A minibinder for the ribosomal export protein NMD3

The surface we are looking at belongs to NMD3, an export factor for the 60S ribosomal subunit. It offers two exposed strand edges and, beside them, a largely hydrophobic helix face. Our 82-residue binder starts with a strand running between those edges, another pairing alongside, and a helix lying against the target's helix.

The target sequence: MEYMAESIEHSPGHILCCECGVPISPNPANICVACLRSKVDISQGVPKQVSISFCKQCQRYFQPPASWVQCALESRELLALCLKKIKAPLSKVRLVDAGFVWTEPHSKRLKVKLTIQKEVMNGAILQQVFVVDYVVQSQMCGDCHRVEAKDFWKAVIQVRQKTLHKKTFYYLEQLILKYGMHQNTLRIKEIHGEFKFKRI

The starting binder: DVITEQVVIEAKKDDKEEMKRVVKTFMKILIALAQIMGKPVYIRMNIRGEIFYIDLFPKGNTVTVIIRDEDGNIIKEYIVEN

Folding the sequences together gives this model.
């Protein structure tokens, strides 16, 4: 394919792209930038799907090695956290731009559009645009886990009366509030069923 | 016709004084409940796998407290006056 038309001005020392035939300056691959772009994937080392941990209880995102940070959706802070997750693969290219792509609020995915550059062939600079999917996985943070039960002593107390009155629940709640015990009470539940007493 | 309420309470494992306060305070709550209702209150308390049976018998302005271990042996018995 050598249809170059006389409207194209040739300079001494130009060669033709071995794929499409356009005039180019000599390079090690003898391929124009457009054809080279179709053959080289400079994003190859960058993962396209990554997991990120989110604690639903306190609504924070995990930041390795051991911290949890509060980030608004599509915030600059959340973007920085996403990019840090793939820092090592990204260090092999030049990051030109990064931004969130809108997703449905309940999709459990963060989509980050990346524009990267890398020099190939001693002077050819390739640019690619692609999207990385960050799959949001639920993981309870250590602080919330300690609140839930692991660092706390627990007691189950069953209070039974042989009366038909429903007032027991109301009085128990009021007394718990009066004595400030609500801070130590996880739940109160009315249950029905046999409660075996041991009598002597 | 028996009404059973289940309460789950907690305290920090490494704070012995908090654990004592929580148990003592909840006992005060239960004694007050028995006094207010004017009816016997029967309690099964499971504290970290250790089971206690507590009977509260109100009479006038007093409440008799009987605490039994898992096997039904009385380990403590006393009267509280208002």
């Amino acid at each position: 394919m050598e249809y170059m038309a006389e409207s194209i001005e040739h300079s001494p020392g130009h060669i033709l792209c071995c794929e499409c035939g356009v005039p180019i300056s000599p390079n090690p691959a003898n391929i124009c930038v457009a054809c080279l772009r179709s053959k080289v994937d400079i994003s190859q080392g960058v993962p396209k799907q990554v997991s990120i941990s989110f604690c639903k209880q306190c609504q924070r995102y995990f930041q390795p090695p051991a911290s949890w940070v509060q980030c608004a959706l599509e915030s600059r802070e959340l973007l920085a956290l996403c990019l840090k997750k793939i820092k090592a693969p990204l260090s092999k290219v030049r990051l030109v731009d990064a931004g969130f792509v809108w997703t449905e609020p309940h999709s459990k995915r963060l989509k980050v559009k990346l524009t990267i550059q890398k020099e190939v062939m001693n002077g050819a600079i390739l640019q690619q645009v692609f999207v990385v999917d960050y799959v949001v996985q639920s993981q309870m943070c250590g602080d919330c886990h300690r609140v839930e039960a692991k660092d706390f002593w627990k007691a189950v107390i069953q209070v039974r009366q042989k009366t038909l009155h429903k007032k027991t629940f109301y009085y128990l709640e009021q007394l718990i509030l009066k004595y400030g015990m609500h801070q130590n009470t996880l739940r109160i539940k009315e249950i029905h069923g046999e409660f075996k007493f041991k009598r002597i | 016709d028996v009404i059973t309420e289940q309460v789950v309470i907690e305290a920090k494992k490494d704070d012995k004084e908090e654990m004592k306060r929580v148990v003592k305070t909840f006992m005060k709550i239960l004694i007050a409940l028995a006094q207010i209702m004017g009816k016997p209150v029967y309690i099964r308390m499971n504290i970290r796998g250790e089971i206690f049976y507590i009977d509260l018998f109100p009479k006038g302005n007093t409440v008799t407290v009987i605490i039994r271990d898992e096997d039904g042996n009385i380990i403590k018995e006393y009267i509280v006056e208002n």

Every structure and outcome here is a model prediction, and experiments might tell a different story. Each trial makes swaps in the parent, the best binder so far. Residues numbered above 82 belong to the target, and lower ones to the binder unless I say otherwise.

Trial 1. A note on V7D/I9T: predicted binding goes down. In the parent, V7 rests against I188, and I9 against W153, A155, I157 and T185. Now D7 only grazes R146, T9 has no lasting partner, and the binder shifts. Making both inward-facing side chains polar probably removes the strand's hydrophobic anchor. We keep the parent.

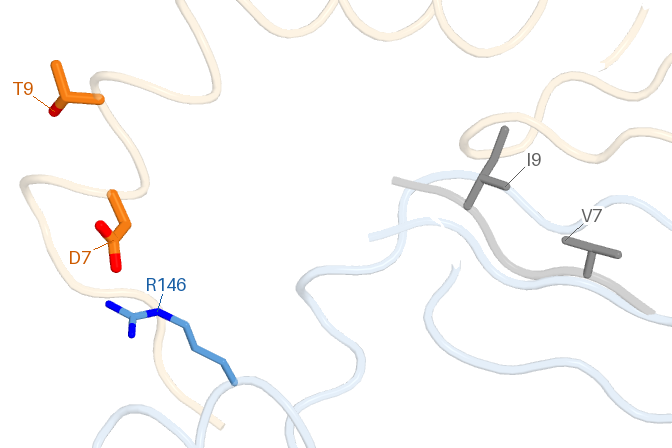
V7D/I9T near target R146, with old side chains in gray, new ones in orange and target residues in blue. These views use one predicted model apiece and draw its polar contacts as dashes; a bond that most other predictions lack is treated as absent in the text.

Trial 2. The short version for T25W: likely no change in binding. Threonine on the binder's helix already touches Y179 and M181, and the much larger tryptophan finds the same partners. The extra bulk seems tolerated but unrewarded, so T25 stays.

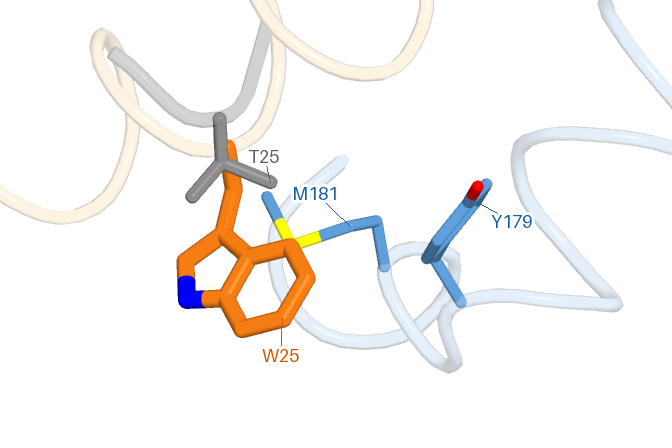
T25W beside target Y179 and M181.

Trial 3. Q6Y/V7E likely leaves complex formation unaffected. Y6 takes over V7's contacts with I157 and I188, while E7 forms salt bridges with K154 and R187. The strand appears to slip by one residue, turning the ring inward and the charge outward, which may explain why an acid is tolerated here. The parent stands.

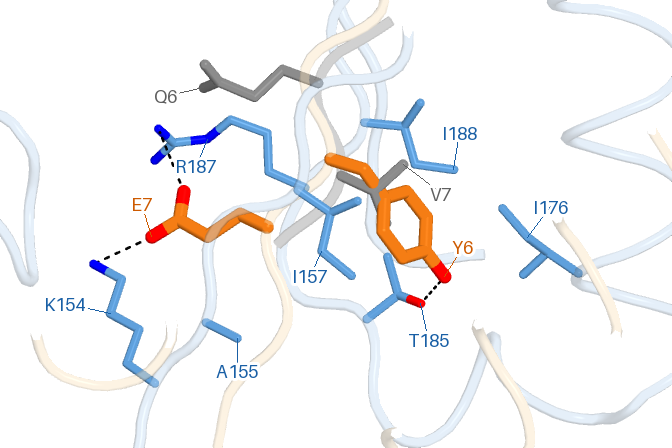
Q6Y/V7E with target K154, I157, R187 and I188.

Trial 4. If I had to sum up the prediction for E5Q/Q6N in a word, it'd be neutral. Q5 replaces a like-charge encounter with E190 by a hydrogen bond, but N6 loses glutamine's hydrogen bond to Q158 and its contact with V156. Gain and loss may cancel, and we keep neither swap.

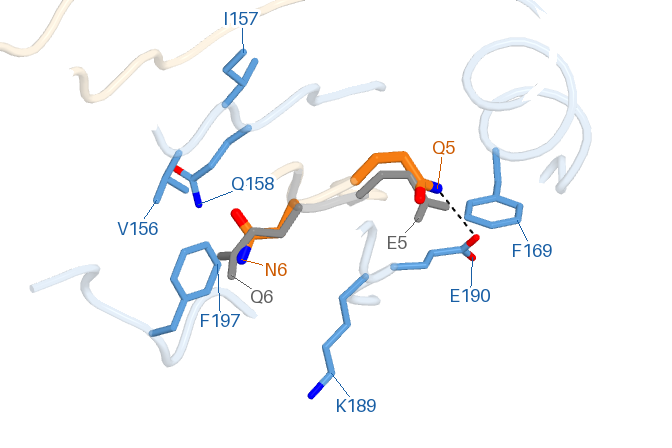
E5Q/Q6N with target V156, Q158 and E190.

Trial 5. The binder with Q6N should, by prediction, bind more avidly than the parent. This time the shorter amide keeps the hydrogen bond to Q158 and adds one to the backbone of the target's L73. The first strand also slides two residues along: position 6 pairs with I191 instead of K189, E5 with Q161, and I3 with T163. The benefit may come from this new register, which N6 did not adopt alongside Q5. This becomes the parent.

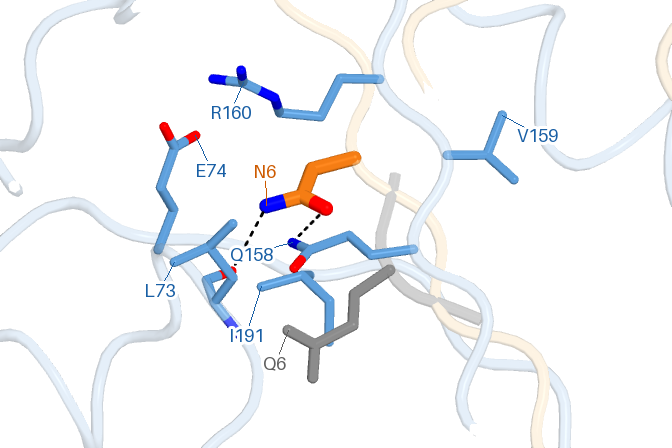
Q6N with target L73, Q158, R160 and I191.

Trial 6. A note on E5R/V7Y/D15W/I29V: predicted binding goes down sharply. The model cannot place this binder reliably, so we have only the old contacts. E5 hydrogen-bonds to the backbone of T168, V7 nestles among F169, L172 and I188, D15 is peripheral, and I29 meets the target's helix. Reversing a charge and crowding valine's pocket are both plausible causes. We discard all four swaps.

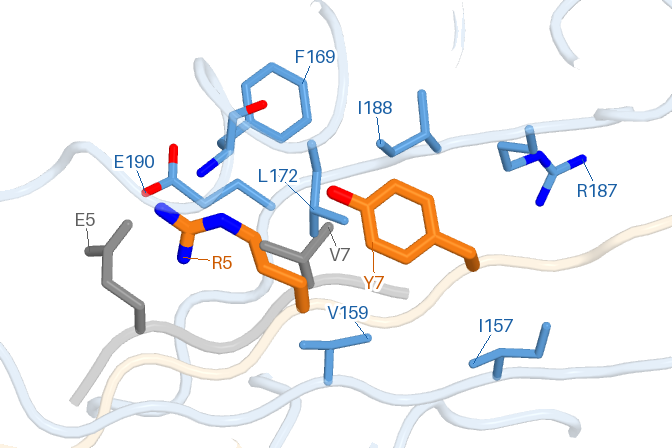
E5R and V7Y laid onto the parent's pose, near target F169, L172, I188 and E190.

Trial 7. The short version for V2E/F26Y: likely better binding. E2 settles against T163 and L164, which valine only brushed. Y26 keeps phenylalanine's contacts with I157 and M181, gives up I176, and hydrogen-bonds to T185. Tyrosine seems suited to this border between greasy and polar surface, though the swaps share the credit. Both go forward.

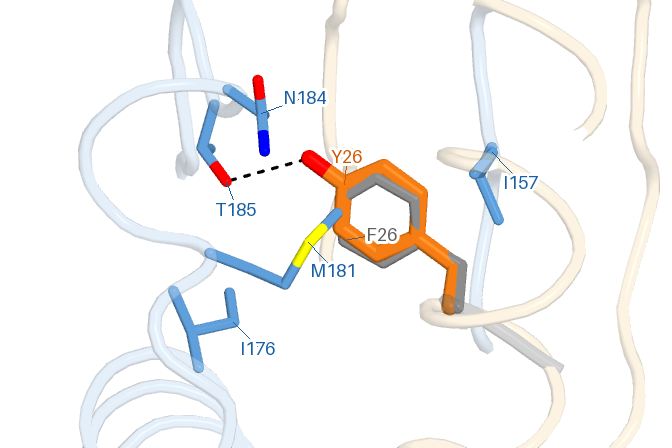
F26Y with target I157, I176, M181 and T185.

Trial 8. L30Y/L33W/R48E/Y53N likely disfavors complex formation, and strongly. No trustworthy arrangement emerges. In the parent, L30 touches V159, L33 touches L172 and L175, R48 lies against W153, and Y53 has no regular partner. Two large rings may overfill the space between the helices, but I cannot separate that from the other swaps. The parent stays.

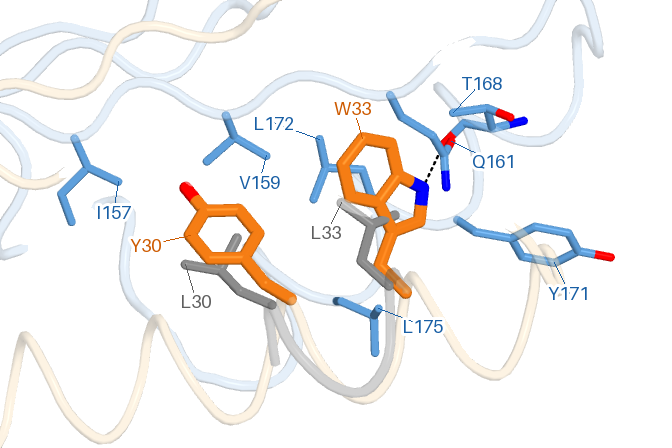
L30Y and L33W near target V159, L172 and L175.

Trial 9. In a word, the prediction for D1N/Y42S is neutral. Position 1 hardly reaches the target with either side chain. Position 42, on the second strand, pairs with R160 through its backbone, which serine does as well as tyrosine. That probably explains the indifference, and we keep the parent.

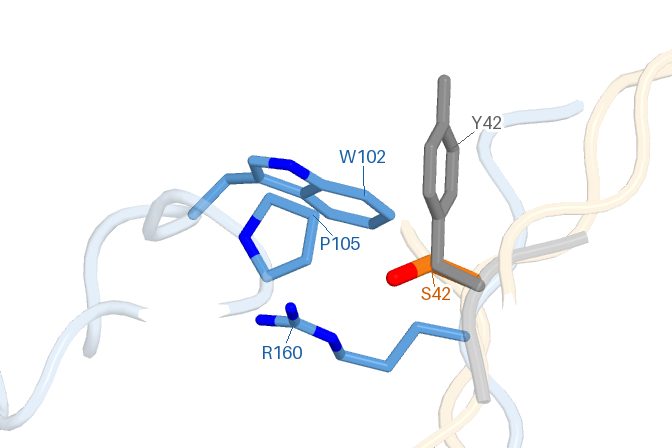
Y42S with target W102, P105 and R160.

Trial 10. The binder with D1E/I29V/P40F/R48N is expected to bind about as avidly as the parent. Positions 1 and 40 remain on the fringe. V29 holds L175 and Y179 but lets go of I176 and M181. N48 preserves arginine's contact with W153 and its backbone pairing with K154, so that positive charge looks dispensable. Nothing is carried forward.

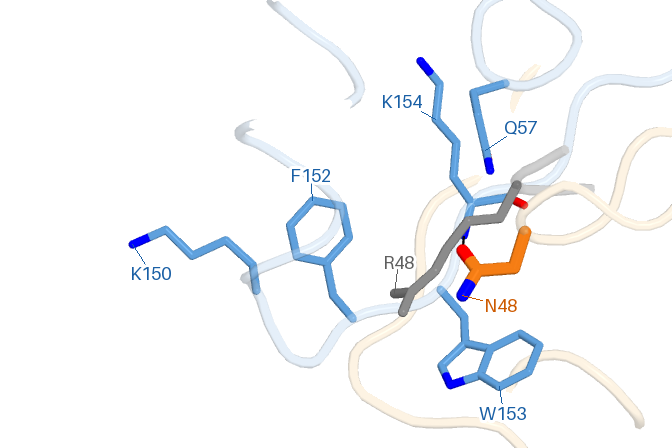
R48N with target F152, W153 and K154.

Trial 11. A note on E5D/K16Y/I29A/A32K: predicted binding goes down. D5 keeps glutamate's contacts, Y16 still meets W153, and K32 still meets L175. The conspicuous change is A29, which retains Y179 but loses L175, I176 and M181. I suspect a hollow between the helices, although lysine beside a leucine may also cost something. The parent stands.

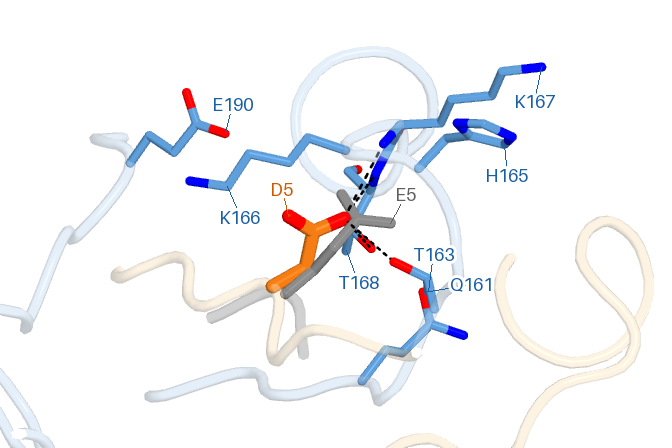
E5D with target Q161, T163, K166 and T168.

Trial 12. The short version for V7Y/E10F/I29W/Y53W: likely much worse binding. Y7 adds T168 and E190 to valine's neighbors, W29 trades M181 for L172, and W53 reaches the target's L73 and P105. F10 spreads over more surface but forfeits the salt bridge to R187. So touching more is not enough; the lost charge pair or crowding by the rings may outweigh it. We drop these swaps.

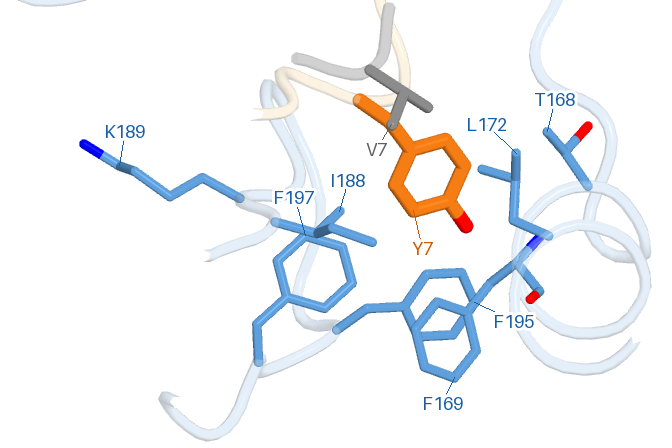
V7Y with target T168, F169, L172 and I188.

Trial 13. E5D/N6Q likely disfavors complex formation. D5 leaves its hydrogen bonds around T163 and T168 for a salt bridge with R160, Q6 now pairs with V159 as well as I191, and I3 loses T163. Since D5 held its place in trial 11, the longer side chain at 6 is my suspect for displacing the strand. E5 and N6 stay.

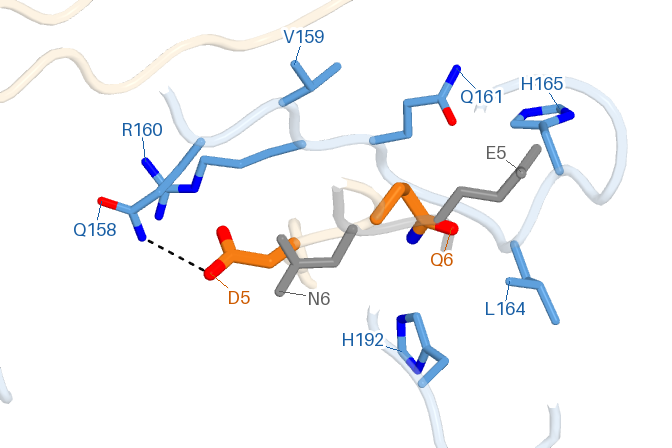
E5D/N6Q with target Q158, V159, R160 and Q161.

Trial 14. Summed up in a word, I43V is predicted to be neutral. Both side chains on this second strand merely skim the target around I157 and Q158, so removing one carbon probably costs little. The parent is unchanged.

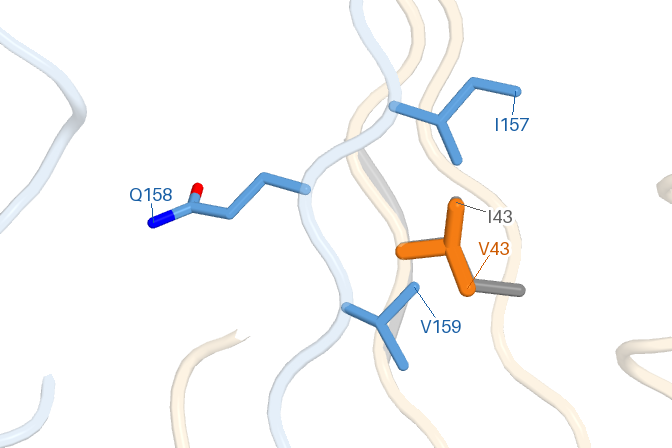
I43V near target I157, Q158 and V159.

Trial 15. The binder with E10Y should, in the model, bind less avidly than the parent. The salt bridge to R187 disappears, and Y10 lies against F152, N184 and L186. Its backbone pairs with N184, T4 pairs with I191, and I3 leaves T163, much as in the starting register. The glutamate may therefore help hold the newer alignment, and we keep it.

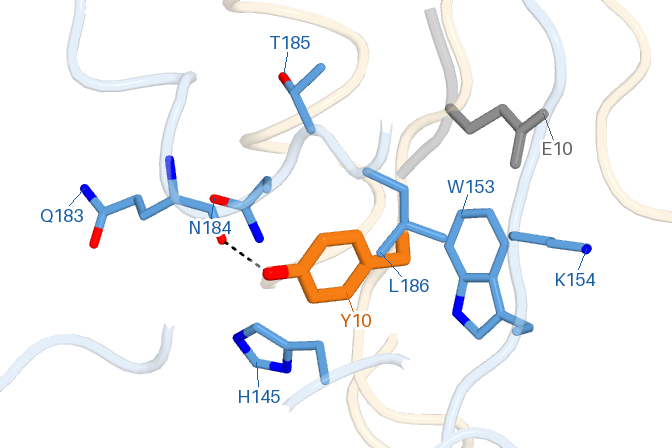
E10Y with target Q183, N184 and L186.

Trial 16. A note on I29V: predicted binding stays put. Valine again keeps L175 and Y179 while losing I176 and M181. A medium branched side chain seems sufficient, which suggests the trouble in trial 6 lay with the other swaps. I29 remains.

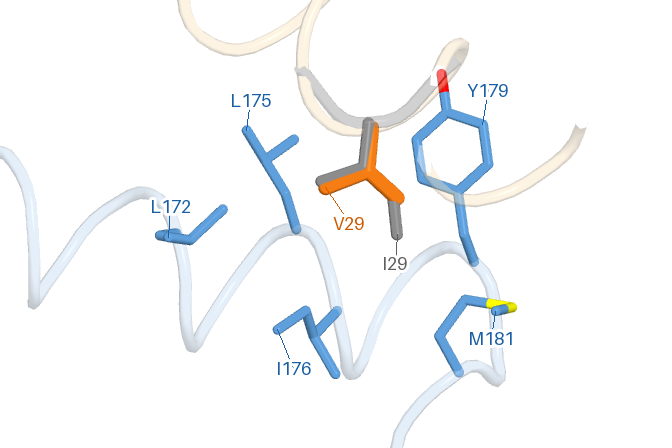
I29V with target L175, I176, Y179 and M181.

Trial 17. The short version for D14R/D15S/K39Y/I43V: likely better binding. Where D14 scarcely made contact, R14 takes over K13's bonds to W153 and N184 and also hydrogen-bonds to the backbone of Q183. Y39 keeps lysine's backbone bond to Q161, lies against T163 and L164, and hydrogen-bonds to the L164 backbone. S15 and V43 stay marginal. The two loop positions 14 and 39 are the probable contributors, though neither is tested alone. All four swaps enter the parent.

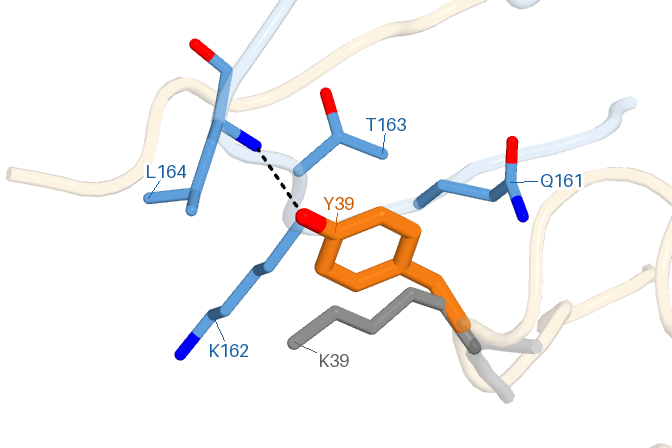
K39Y with target Q161, T163 and L164.

Trial 18. A11V/Y26F/L33I/Y42F likely disfavors complex formation. V11 adds I157 to alanine's contact with A155, I33 adds Y171, and F42 keeps its backbone pairing with R160 but no longer leans on it. F26 regains I176 yet loses the hydrogen bonds to N184 and T185. That loss fits trial 7, though the new branched side chains might also fit awkwardly. We keep the parent.

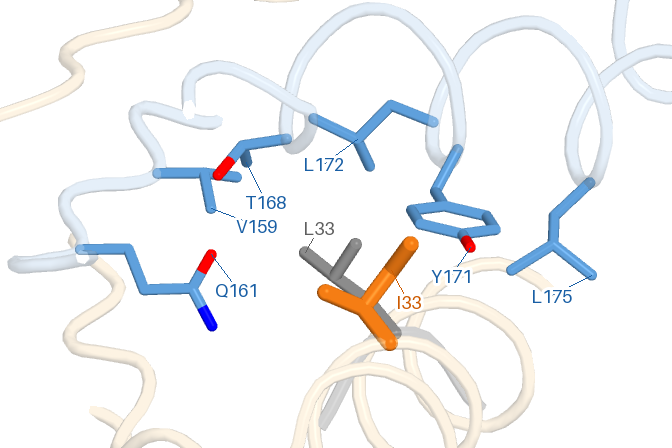
L33I with target Y171, L172 and L175.

The best design is thus the one from trial 17, carrying V2E/Q6N/D14R/D15S/F26Y/K39Y/I43V. It is predicted to bind far better than the starting binder, with a confidently modelled interface.

Its sequence: DEITENVVIEAKKRSKEEMKRVVKTYMKILIALAQIMGYPVYVRMNIRGEIFYIDLFPKGNTVTVIIRDEDGNIIKEYIVEN

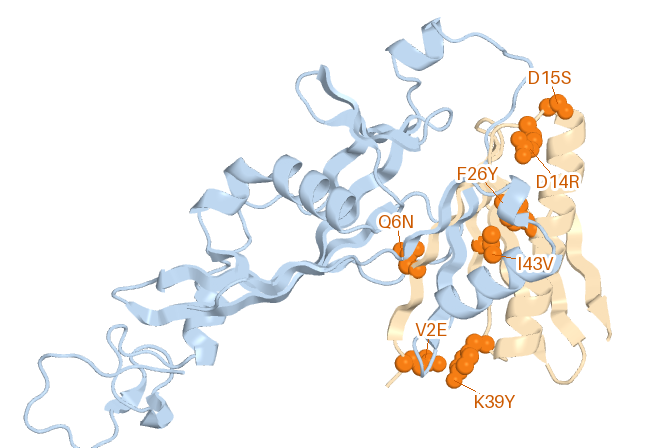
The final complex, with the target in pale blue, the binder in pale orange and the side chains that differ from the start as orange spheres.

So what does this target want? The predictions favor backbone pairing along both strand edges, in the register that puts binder I3 against T163 and N6 against I191. On that strand they favor a short amide at 6, compact hydrophobic side chains at 7 and 9 facing L172 and I188, and glutamate at 10 for R187. The second strand, from 42 to 48, pairs through its backbone and tolerates several side-chain changes.

On the binder's helix, they favor medium aliphatic residues at 29, 30 and 33, covering V159, L172, L175 and Y179, with tyrosine at 26 to bond to T185. In the loops, arginine at 14 and tyrosine at 39 offer hydrogen bonds to the target's backbone, although the evidence for these, as for Y26, comes from combined swaps.

The clearest thing to avoid is replacing the acid at 10 with a ring. Combined swaps also warn against making 7 and 9 both polar, shrinking 29 to alanine, and forcing large aromatics into 7, 29, 30 or 33. In these predictions, a snug hydrophobic fit bordered by well-placed polar bonds does better than added bulk.